Sequence changes in a minibinder against a Blastomonas tail assembly chaperone

The starting design was an 81-residue minibinder of helices and strands, which could not be placed reliably on its target, the tail assembly chaperone E/41/14-like protein from Blastomonas.

Starting design: SAEFRRMSDEELARLIRRFLETGRLPAGLSKYLRVGELNGRRYFRMRDADGEIVNFRADDFVEYLRRDPGEPFAEILRELQ

Target: MAAQTIHRLKHPVALQFRQSDGSIRDESITELKLRRPAARDLRLVDSYGSQMVGMMIALIAALSGQEIEVIEKLDAEDFGDLSDVVSDFLPDGPKTGATG

The two are predicted to dock like this:
């Protein structure tokens, strides 16, 4: 049973839904639930090298269960807050694994 | 290929909801379709030919599958059969 962190978005992300009559309705994501990372998730750090923003987008997507495209739509304020949350999950070791 | 059209709307809707609840899509279907989550509810997501995201709740997706959708949806219908 893994603990989850719930982050309420300051700037909800709107998604467009096509309804059966063909019309479009917006629904907003108002929170993300982040699980703690497993070792498999830390392989993403190795995959991105020095691309810190791309790495963090991928980690947030993996830990929240949201698609990368949804995470890419986050306001920068929310992205920064979520990046801080994710950084607190990580031990110092993954960022120093130069040889993998 | 016509077997999908023979299901009642209720039968199709139950099948589609089961895919959402389990998150287990047939291998060919996962090529075009993903399951997303919005505030505790799951939905279907796919990209159209222009790369735009199209999201559907289960009931709306069933109705859309019954129409003559574009090539990505036509491929989905073939994979369900």
């Amino acid at each position: 049973m893994a603990a989850q962190t719930i982050h309420r978005l300051k700037h909800p992300v709107a998604l467009q839904f096509r309804q059966s009559d063909g019309s479009i309705r917006d629904e907003s994501i108002t929170e993300l639930k982040l699980r703690r990372p497993a070792a498999r998730d830390l392989r993403l750090v190795d995959s991105y090298g020095s691309q810190m923003v791309g790495m963090m987008i991928a980690l947030i997507a993996a830990l929240s269960g949201q698609e990368i495209e949804v995470i890419e739509k986050l306001d920068a304020e929310d992205f920064g807050d979520l990046s801080d949350v994710v950084s607190d999950f990580l031990p110092d070791g993954p960022k120093t694994g130069a040889t993998g | 290929s016509a077997e999908f059209r023979r299901m009642s709307d209720e039968e199709l809707a139950r099948l589609i909801r089961r895919f959402l609840e389990t998150g287990r899509l047939p291998a060919g279907l996962s090529k075009y379709l993903r399951v997303g989550e919005l505030n505790g509810r799951r939905y279907f997501r796919m990209r159209d030919a222009d790369g735009e995201i199209v999201n559907f709740r289960a009931d709306d997706f069933v109705e859309y599958l019954r129409r003559d959708p574009g090539e990505p949806f036509a491929e989905i219908l073939r994979e369900l059969q």

All structures and outcomes described here were computed, and none was checked by experiment. Each candidate was made from the best design so far and compared with it. Residues belong to the binder unless marked as the target's.

1. The first candidate carried Arg45→Phe/Arg47→Met in the second strand, where neither arginine had an assignable target partner. Predicted affinity decreased, and the starting design was retained. The binder still lacked a dependable placement, so contacts could not explain the result.

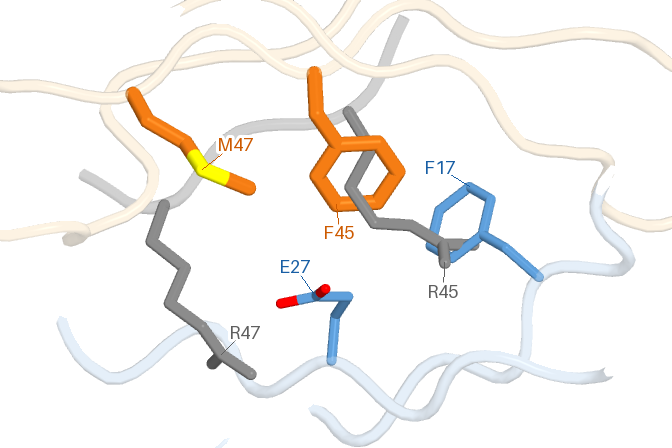
Arg45→Phe/Arg47→Met with target Phe17 and Glu27, the old binder overlaid on the new pose, with old side chains gray, new ones orange and target residues blue. Here and below, any dashes link polar atoms that lie close in one sampled model; the text counts only contacts that most of the models share.

2. Ile53→Leu/Phe73→Tyr altered the third strand and fourth helix, again at positions without defined contacts. Predicted affinity increased greatly, and this became the best design so far. The binder now took a definite position, with Leu53 against target Glu69 and Tyr73 just grazing target Arg18. Such modest contacts hardly accounted for the gain, and neither change could be credited alone.

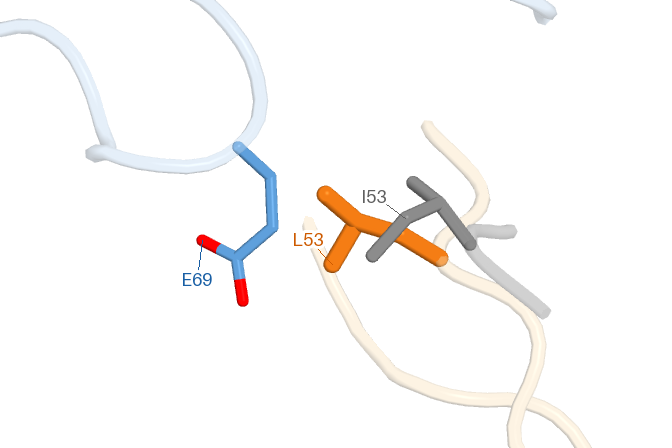
Ile53→Leu shown with target Glu69.

3. In Arg5→Leu/Arg57→Phe, both replaced residues lay in loops. Arg5 had no lasting partner, whereas Arg57 rested on target Phe17 and formed a salt bridge with target Glu27, close to the like charge of target Arg25. The predicted effect was negative, and the changes were dropped. Leu5 stayed out of contact. Phe57 touched target Phe17 and Glu27 but could not pair charges, and Asn55 lost its backbone hydrogen bond to target Gln16. These polar losses may have outweighed any relief from repulsion.

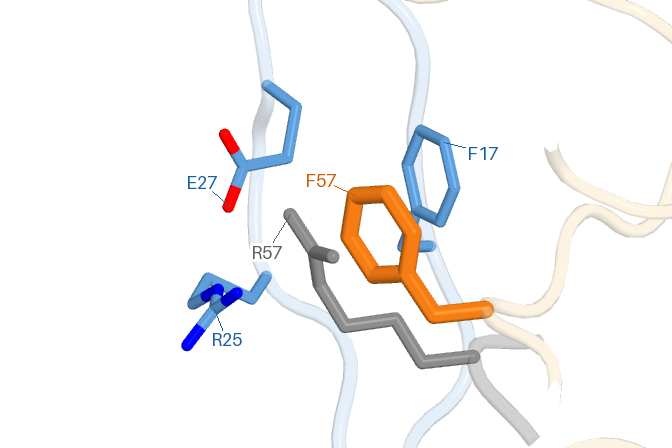
Arg57→Phe shown with target Phe17, Arg25 and Glu27.

4. Gly36→Lys/Arg57→Phe/Asp68→His combined the same replacement of the salt-bridging arginine with changes at two positions lacking steady contacts. Predicted affinity was essentially unchanged, and the candidate was not adopted. Phe57 sat as in candidate 3, Lys36 hydrogen-bonded to the backbone of target Gly65, and His68 brushed the target's Ser20–Gly22 loop. Asp48 lost its salt bridge to target Arg18, and Asp60 and Arg67 lost hydrogen bonds to target Ser20, although Arg67 now leaned against it. The new lysine bond may have helped offset the losses.

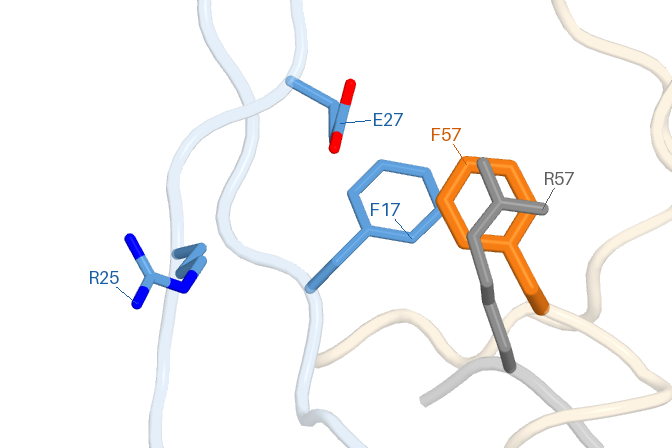
Position 57, changed from Arg to Phe, with target Phe17, Arg25 and Glu27.

5. Phe56→Glu/Arg57→Glu/Asp60→Leu replaced the ring lying against target Arg18, the arginine paired with target Glu27, and an aspartate that touched target Gln19 and bonded to the backbone of target Ser20. A large decrease in predicted affinity followed, and the candidate was discarded. No reliable placement remained. Glu57 would plausibly repel target Glu27, though the other two changes could also have contributed.

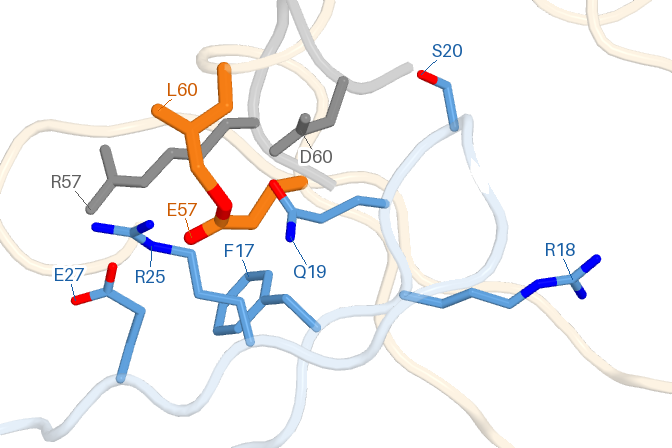
Arg57→Glu/Asp60→Leu with target Phe17, Arg18, Gln19, Ser20, Arg25 and Glu27.

6. The next candidate was Leu38→Gln/Arg57→Lys/Arg67→Ile. Leu38 had lain against target Phe17 and Ile29, Arg57 had met target Phe17 and Glu27, and Arg67 had hydrogen-bonded to the target backbone at Ser20 and Asp21. Predicted affinity decreased, so nothing was kept. Lys57 preserved the ring contact and salt bridge, while Gln38 touched target Ile29 and bonded to target Gln66 and the Glu31 backbone. Ile67 made no stable contact, Asp48 parted from target Arg18, and Tyr64 from target Gly22. A looser hold around the target's Ser20 loop was one likely cost.

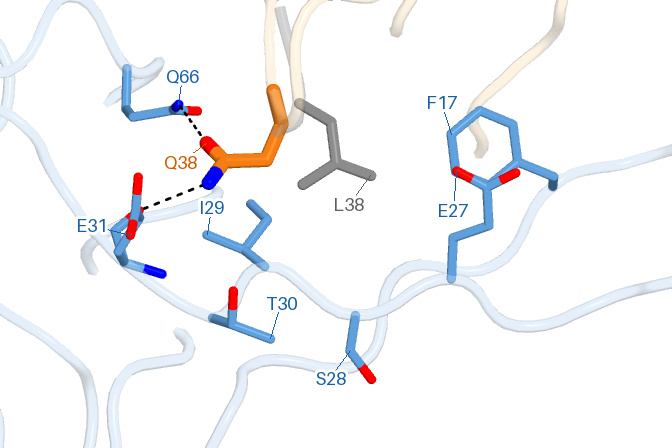
Leu38→Gln with target Phe17, Glu27 through Glu31, and Gln66.

7. Phe56→Trp/Arg57→Tyr/Asp60→Trp put large aromatics in place of residues that contacted the target's Phe17–Ser20 stretch and Glu27. The predicted effect was negative, and the best design so far stood. The complex could no longer be modelled with confidence, perhaps because the rings crowded this surface while removing a salt bridge and a hydrogen bond.

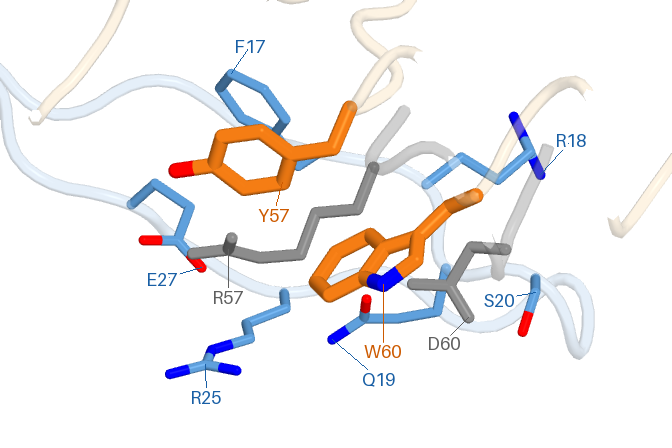
Asp60→Trp/Arg57→Tyr with target Phe17 through Ser20, Arg25 and Glu27.

8. Phe56→Trp/Asp60→Tyr/Glu63→Leu changed the partners of target Arg18 and Gln19 again, along with Glu63, which adjoined target Ser20. Predicted affinity decreased sharply, and the changes were set aside. The binder's position became uncertain. Bulky, less polar groups probably suited this polar stretch poorly compared with the two acidic residues of the third helix.

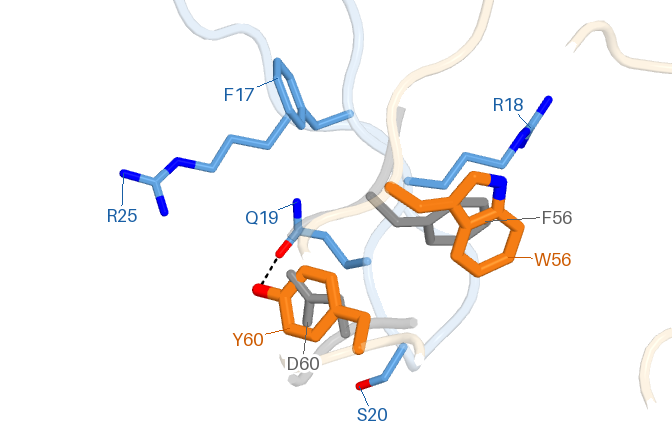
Asp60→Tyr/Phe56→Trp with target Phe17 through Ser20 and Arg25.

9. Leu38→Trp/Tyr64→Trp enlarged the leucine beside target Phe17 and Ile29 and the tyrosine spanning target Arg18, Ser20 and Gly22. The predicted effect was strongly negative, and neither change was retained. With no dependable placement, new contacts could not be assigned. One or both indoles may have been too large for the space available.

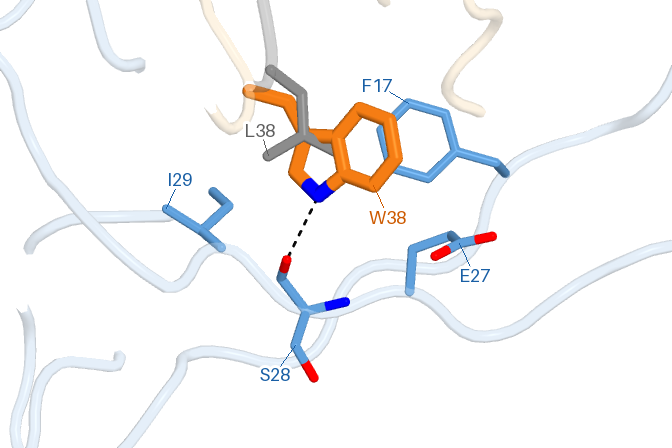
Leu38→Trp with target Phe17, Glu27, Ser28 and Ile29.

10. Arg47→Tyr/Asp60→Ile/Glu63→Asp involved an arginine salt-bridged to target Glu69 and the acidic pair facing target Gln19 and Ser20. There was a large decrease in predicted affinity, and the candidate was dropped. It lacked a settled binding position, possibly because it gave up a charge pair on one patch and a hydrogen bond on another.

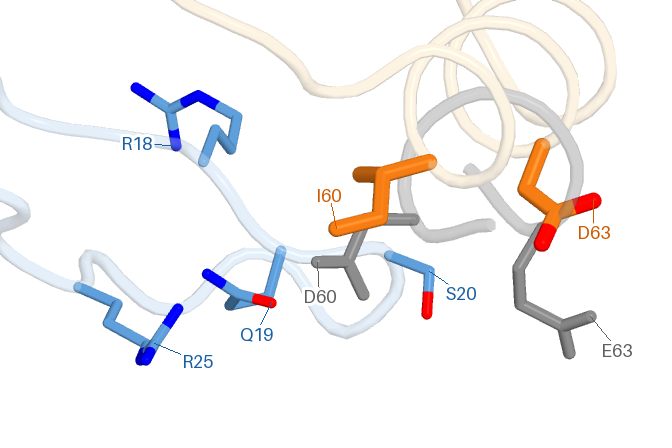
Asp60→Ile/Glu63→Asp with target Arg18, Gln19, Ser20 and Arg25.

11. In Phe56→Trp/Glu63→Asn/Arg67→Tyr, the original residues had touched target Arg18, Ser20 and the Ser20–Asp21 backbone, respectively. Predicted affinity decreased steeply, and the changes were not carried forward. The placement was again unreliable. Every candidate containing Trp56 shared this problem, which suggested limited room there, but each had also altered polar contacts nearby.

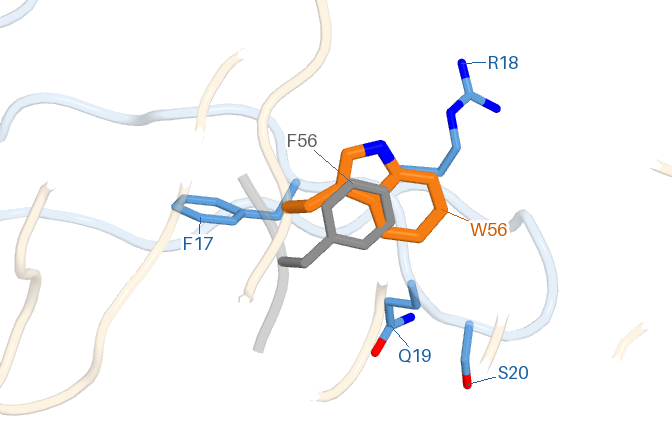
Phe56→Trp with target Phe17, Arg18, Gln19 and Ser20.

12. Gly36→Lys/Tyr64→Phe added a side chain at a first-strand position without steady contacts and removed the hydroxyl from the ring over target Arg18, Ser20 and Gly22. The predicted effect was positive, making this the best design so far. Lys36 again bonded to the backbone of target Gly65, and Phe64 stayed against target Arg18. Leu38 lost contact with target Phe17, Arg45 its close packing with target Glu67, and Asp48 its salt bridge to target Arg18. A benefit from Lys36 would also fit candidate 4, although neither change was tested alone.

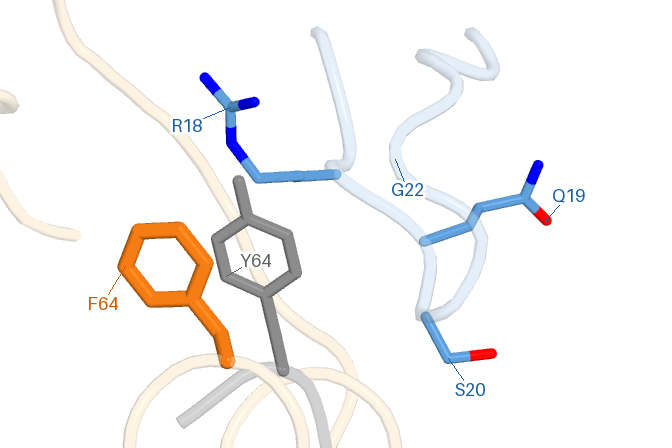
Tyr64→Phe with target Arg18, Gln19, Ser20 and Gly22.

13. Leu38→Trp/Asp60→His replaced a leucine now lying along target Glu27, Ser28 and Ile29, and the aspartate engaging target Gln19 and Ser20. Predicted affinity decreased greatly, and the candidate was rejected. The binder shifted: Trp38 met target Leu15 and Ile29, His60 touched target Ser20 without the hydrogen bond, and Arg57 left target Phe17. As in candidate 9, tryptophan may have been too bulky for the existing arrangement.

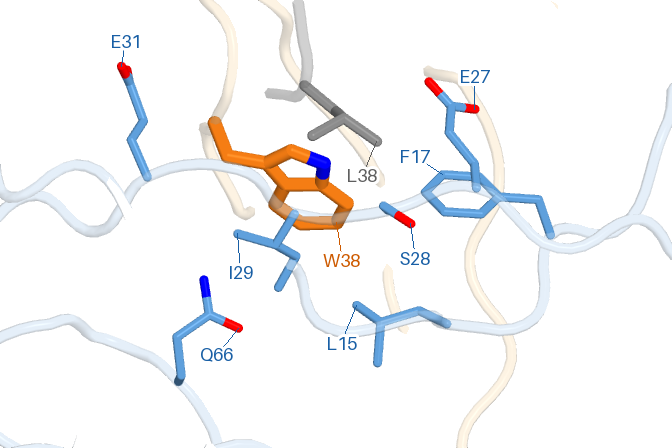
Leu38→Trp with target Leu15, Phe17, Glu27 through Ile29, Glu31 and Gln66.

14. Phe56→Glu/Phe64→Leu exchanged both phenylalanines that lay against target Arg18. The predicted effect was strongly negative, so both rings stayed. No trustworthy placement emerged, even though glutamate could in principle pair with arginine. Flat aromatic faces probably accommodated this target side chain better.

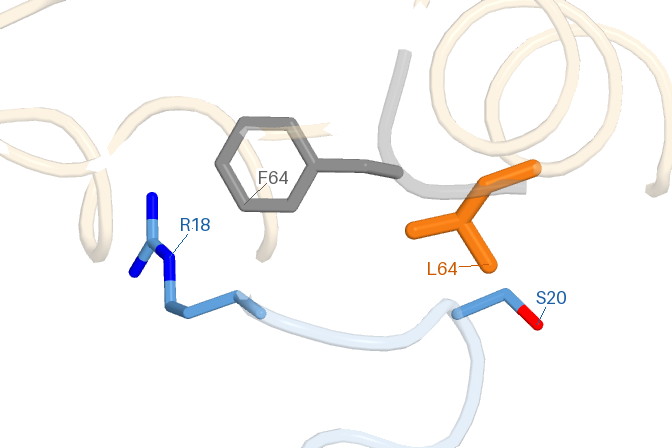
Phe64→Leu with target Arg18 and Ser20.

15. Before Arg45→Gln/Leu53→Ile, Arg45 had hydrogen-bonded to target Gln66 and formed a salt bridge with target Glu67, which Leu53 also touched. Predicted affinity decreased, and the pair was discarded. Gln45 only skimmed target Glu67, whereas Ile53 contacted target Glu67 and Glu69, and Tyr43 and Asn55 reached target Leu15. Since packing was gained, the loss of the arginine's polar bonds seemed the likelier cause.

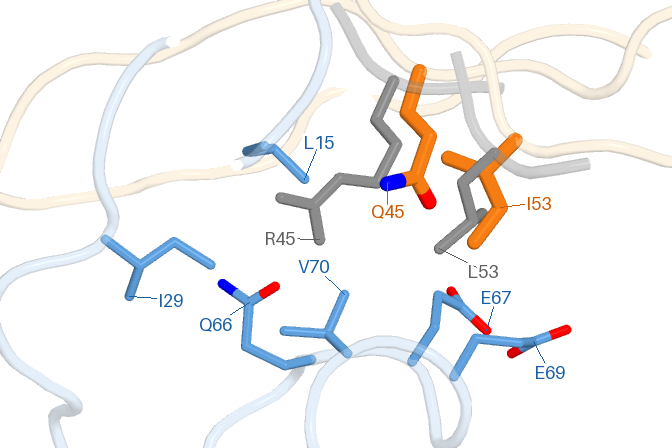
Leu53→Ile/Arg45→Gln with target Leu15, Ile29, Gln66, Glu67, Glu69 and Val70.

16. Arg45→Tyr/Arg57→Met substituted the arginine engaging target Gln66 and Glu67 and the one that, in this design, simply rested on target Phe17. The decrease in predicted affinity was large, and neither change survived. The binder could not be positioned reliably, consistent with a need for positive charge facing the target's glutamates.

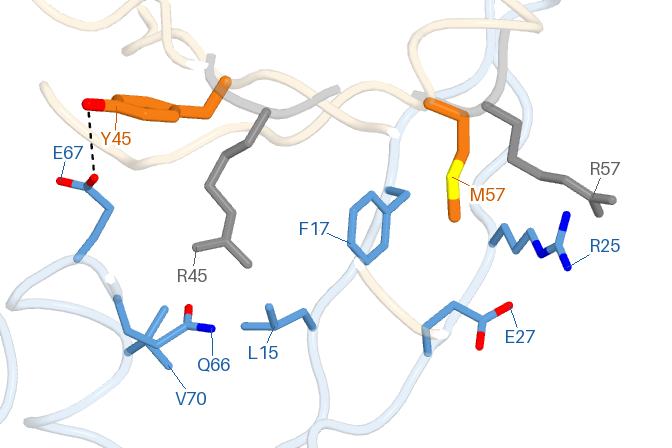
Arg57→Met/Arg45→Tyr with target Leu15, Phe17, Arg25, Glu27, Gln66, Glu67 and Val70.

17. In Arg24→Glu/Tyr43→Ile/Glu79→Leu, only Tyr43 had a steady partner, target Phe17. Predicted affinity increased, and all three changes were adopted. Ile43 kept that contact, while Glu24 and Leu79 made no lasting ones. Glu37 gained a salt bridge to target Lys33 and a backbone hydrogen bond to target Gln66. Leu38 traded target Ser28 for Leu15, and Asp60 lost its hydrogen bond to target Ser20. The smaller Ile43 may have let the first strand settle more favorably, though indirect effects of the other changes could not be excluded.

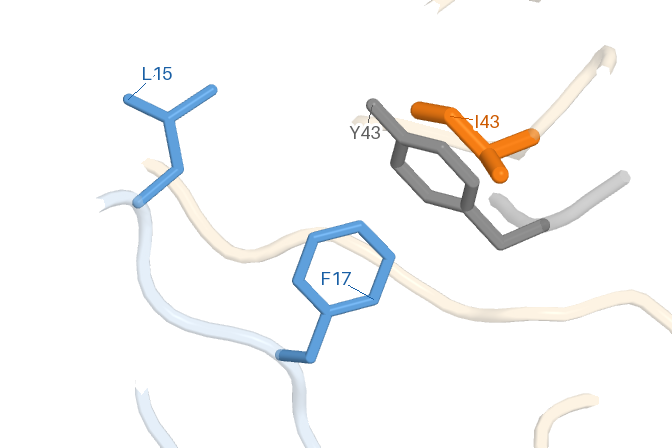
Tyr43→Ile with target Leu15 and Phe17.

Candidate 17 was the best design overall, with a confidently modelled interface and a large increase in predicted affinity over the start. It carried Arg24→Glu/Gly36→Lys/Tyr43→Ile/Ile53→Leu/Tyr64→Phe/Phe73→Tyr/Glu79→Leu.

Final design: SAEFRRMSDEELARLIRRFLETGELPAGLSKYLRVKELNGRRIFRMRDADGELVNFRADDFVEFLRRDPGEPYAEILRLLQ

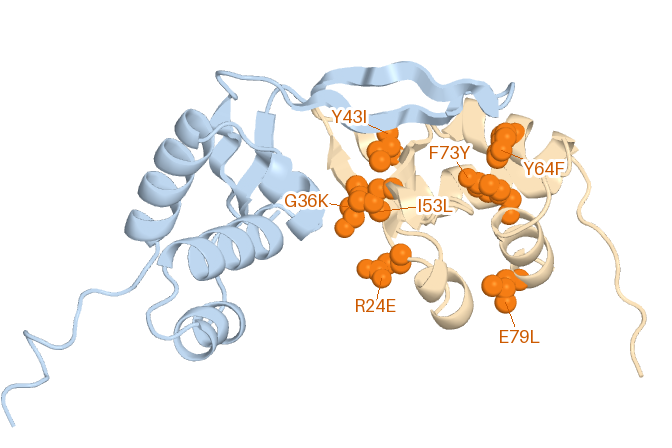
The whole final complex, with the target pale blue, the binder pale orange and side chains that differ from the start as orange spheres.

The predictions favored a binder that paired backbone to backbone with the target's Gln16–Arg18 strand, here through Asn55, and covered the side chains around it. Medium-sized aliphatic residues suited the hydrophobic patch, with Leu38 against target Leu15, Phe17 and Ile29, and Ile43 against target Phe17. Target Arg18 was best served by phenylalanines at 56 and 64, with Asp48 supplying a countercharge.

Around this core, the predictions favored complementary charges: Lys36 and Arg45 for target Glu67, Arg47 for target Glu69, Arg57 for target Glu27, and Glu37 for target Lys33. Leu53 added packing against target Glu67 and Glu69, while the polar Asp60, Glu63 and Arg67 lined the target's Gln19–Asp21 stretch.

They disfavored tryptophan at 38, 56 or 64, bulky or hydrophobic replacements at 60, loss of the rings beside target Arg18, and, in most combinations, removal of the interface arginines. Because every candidate combined changes, these preferences for individual positions remained inferences.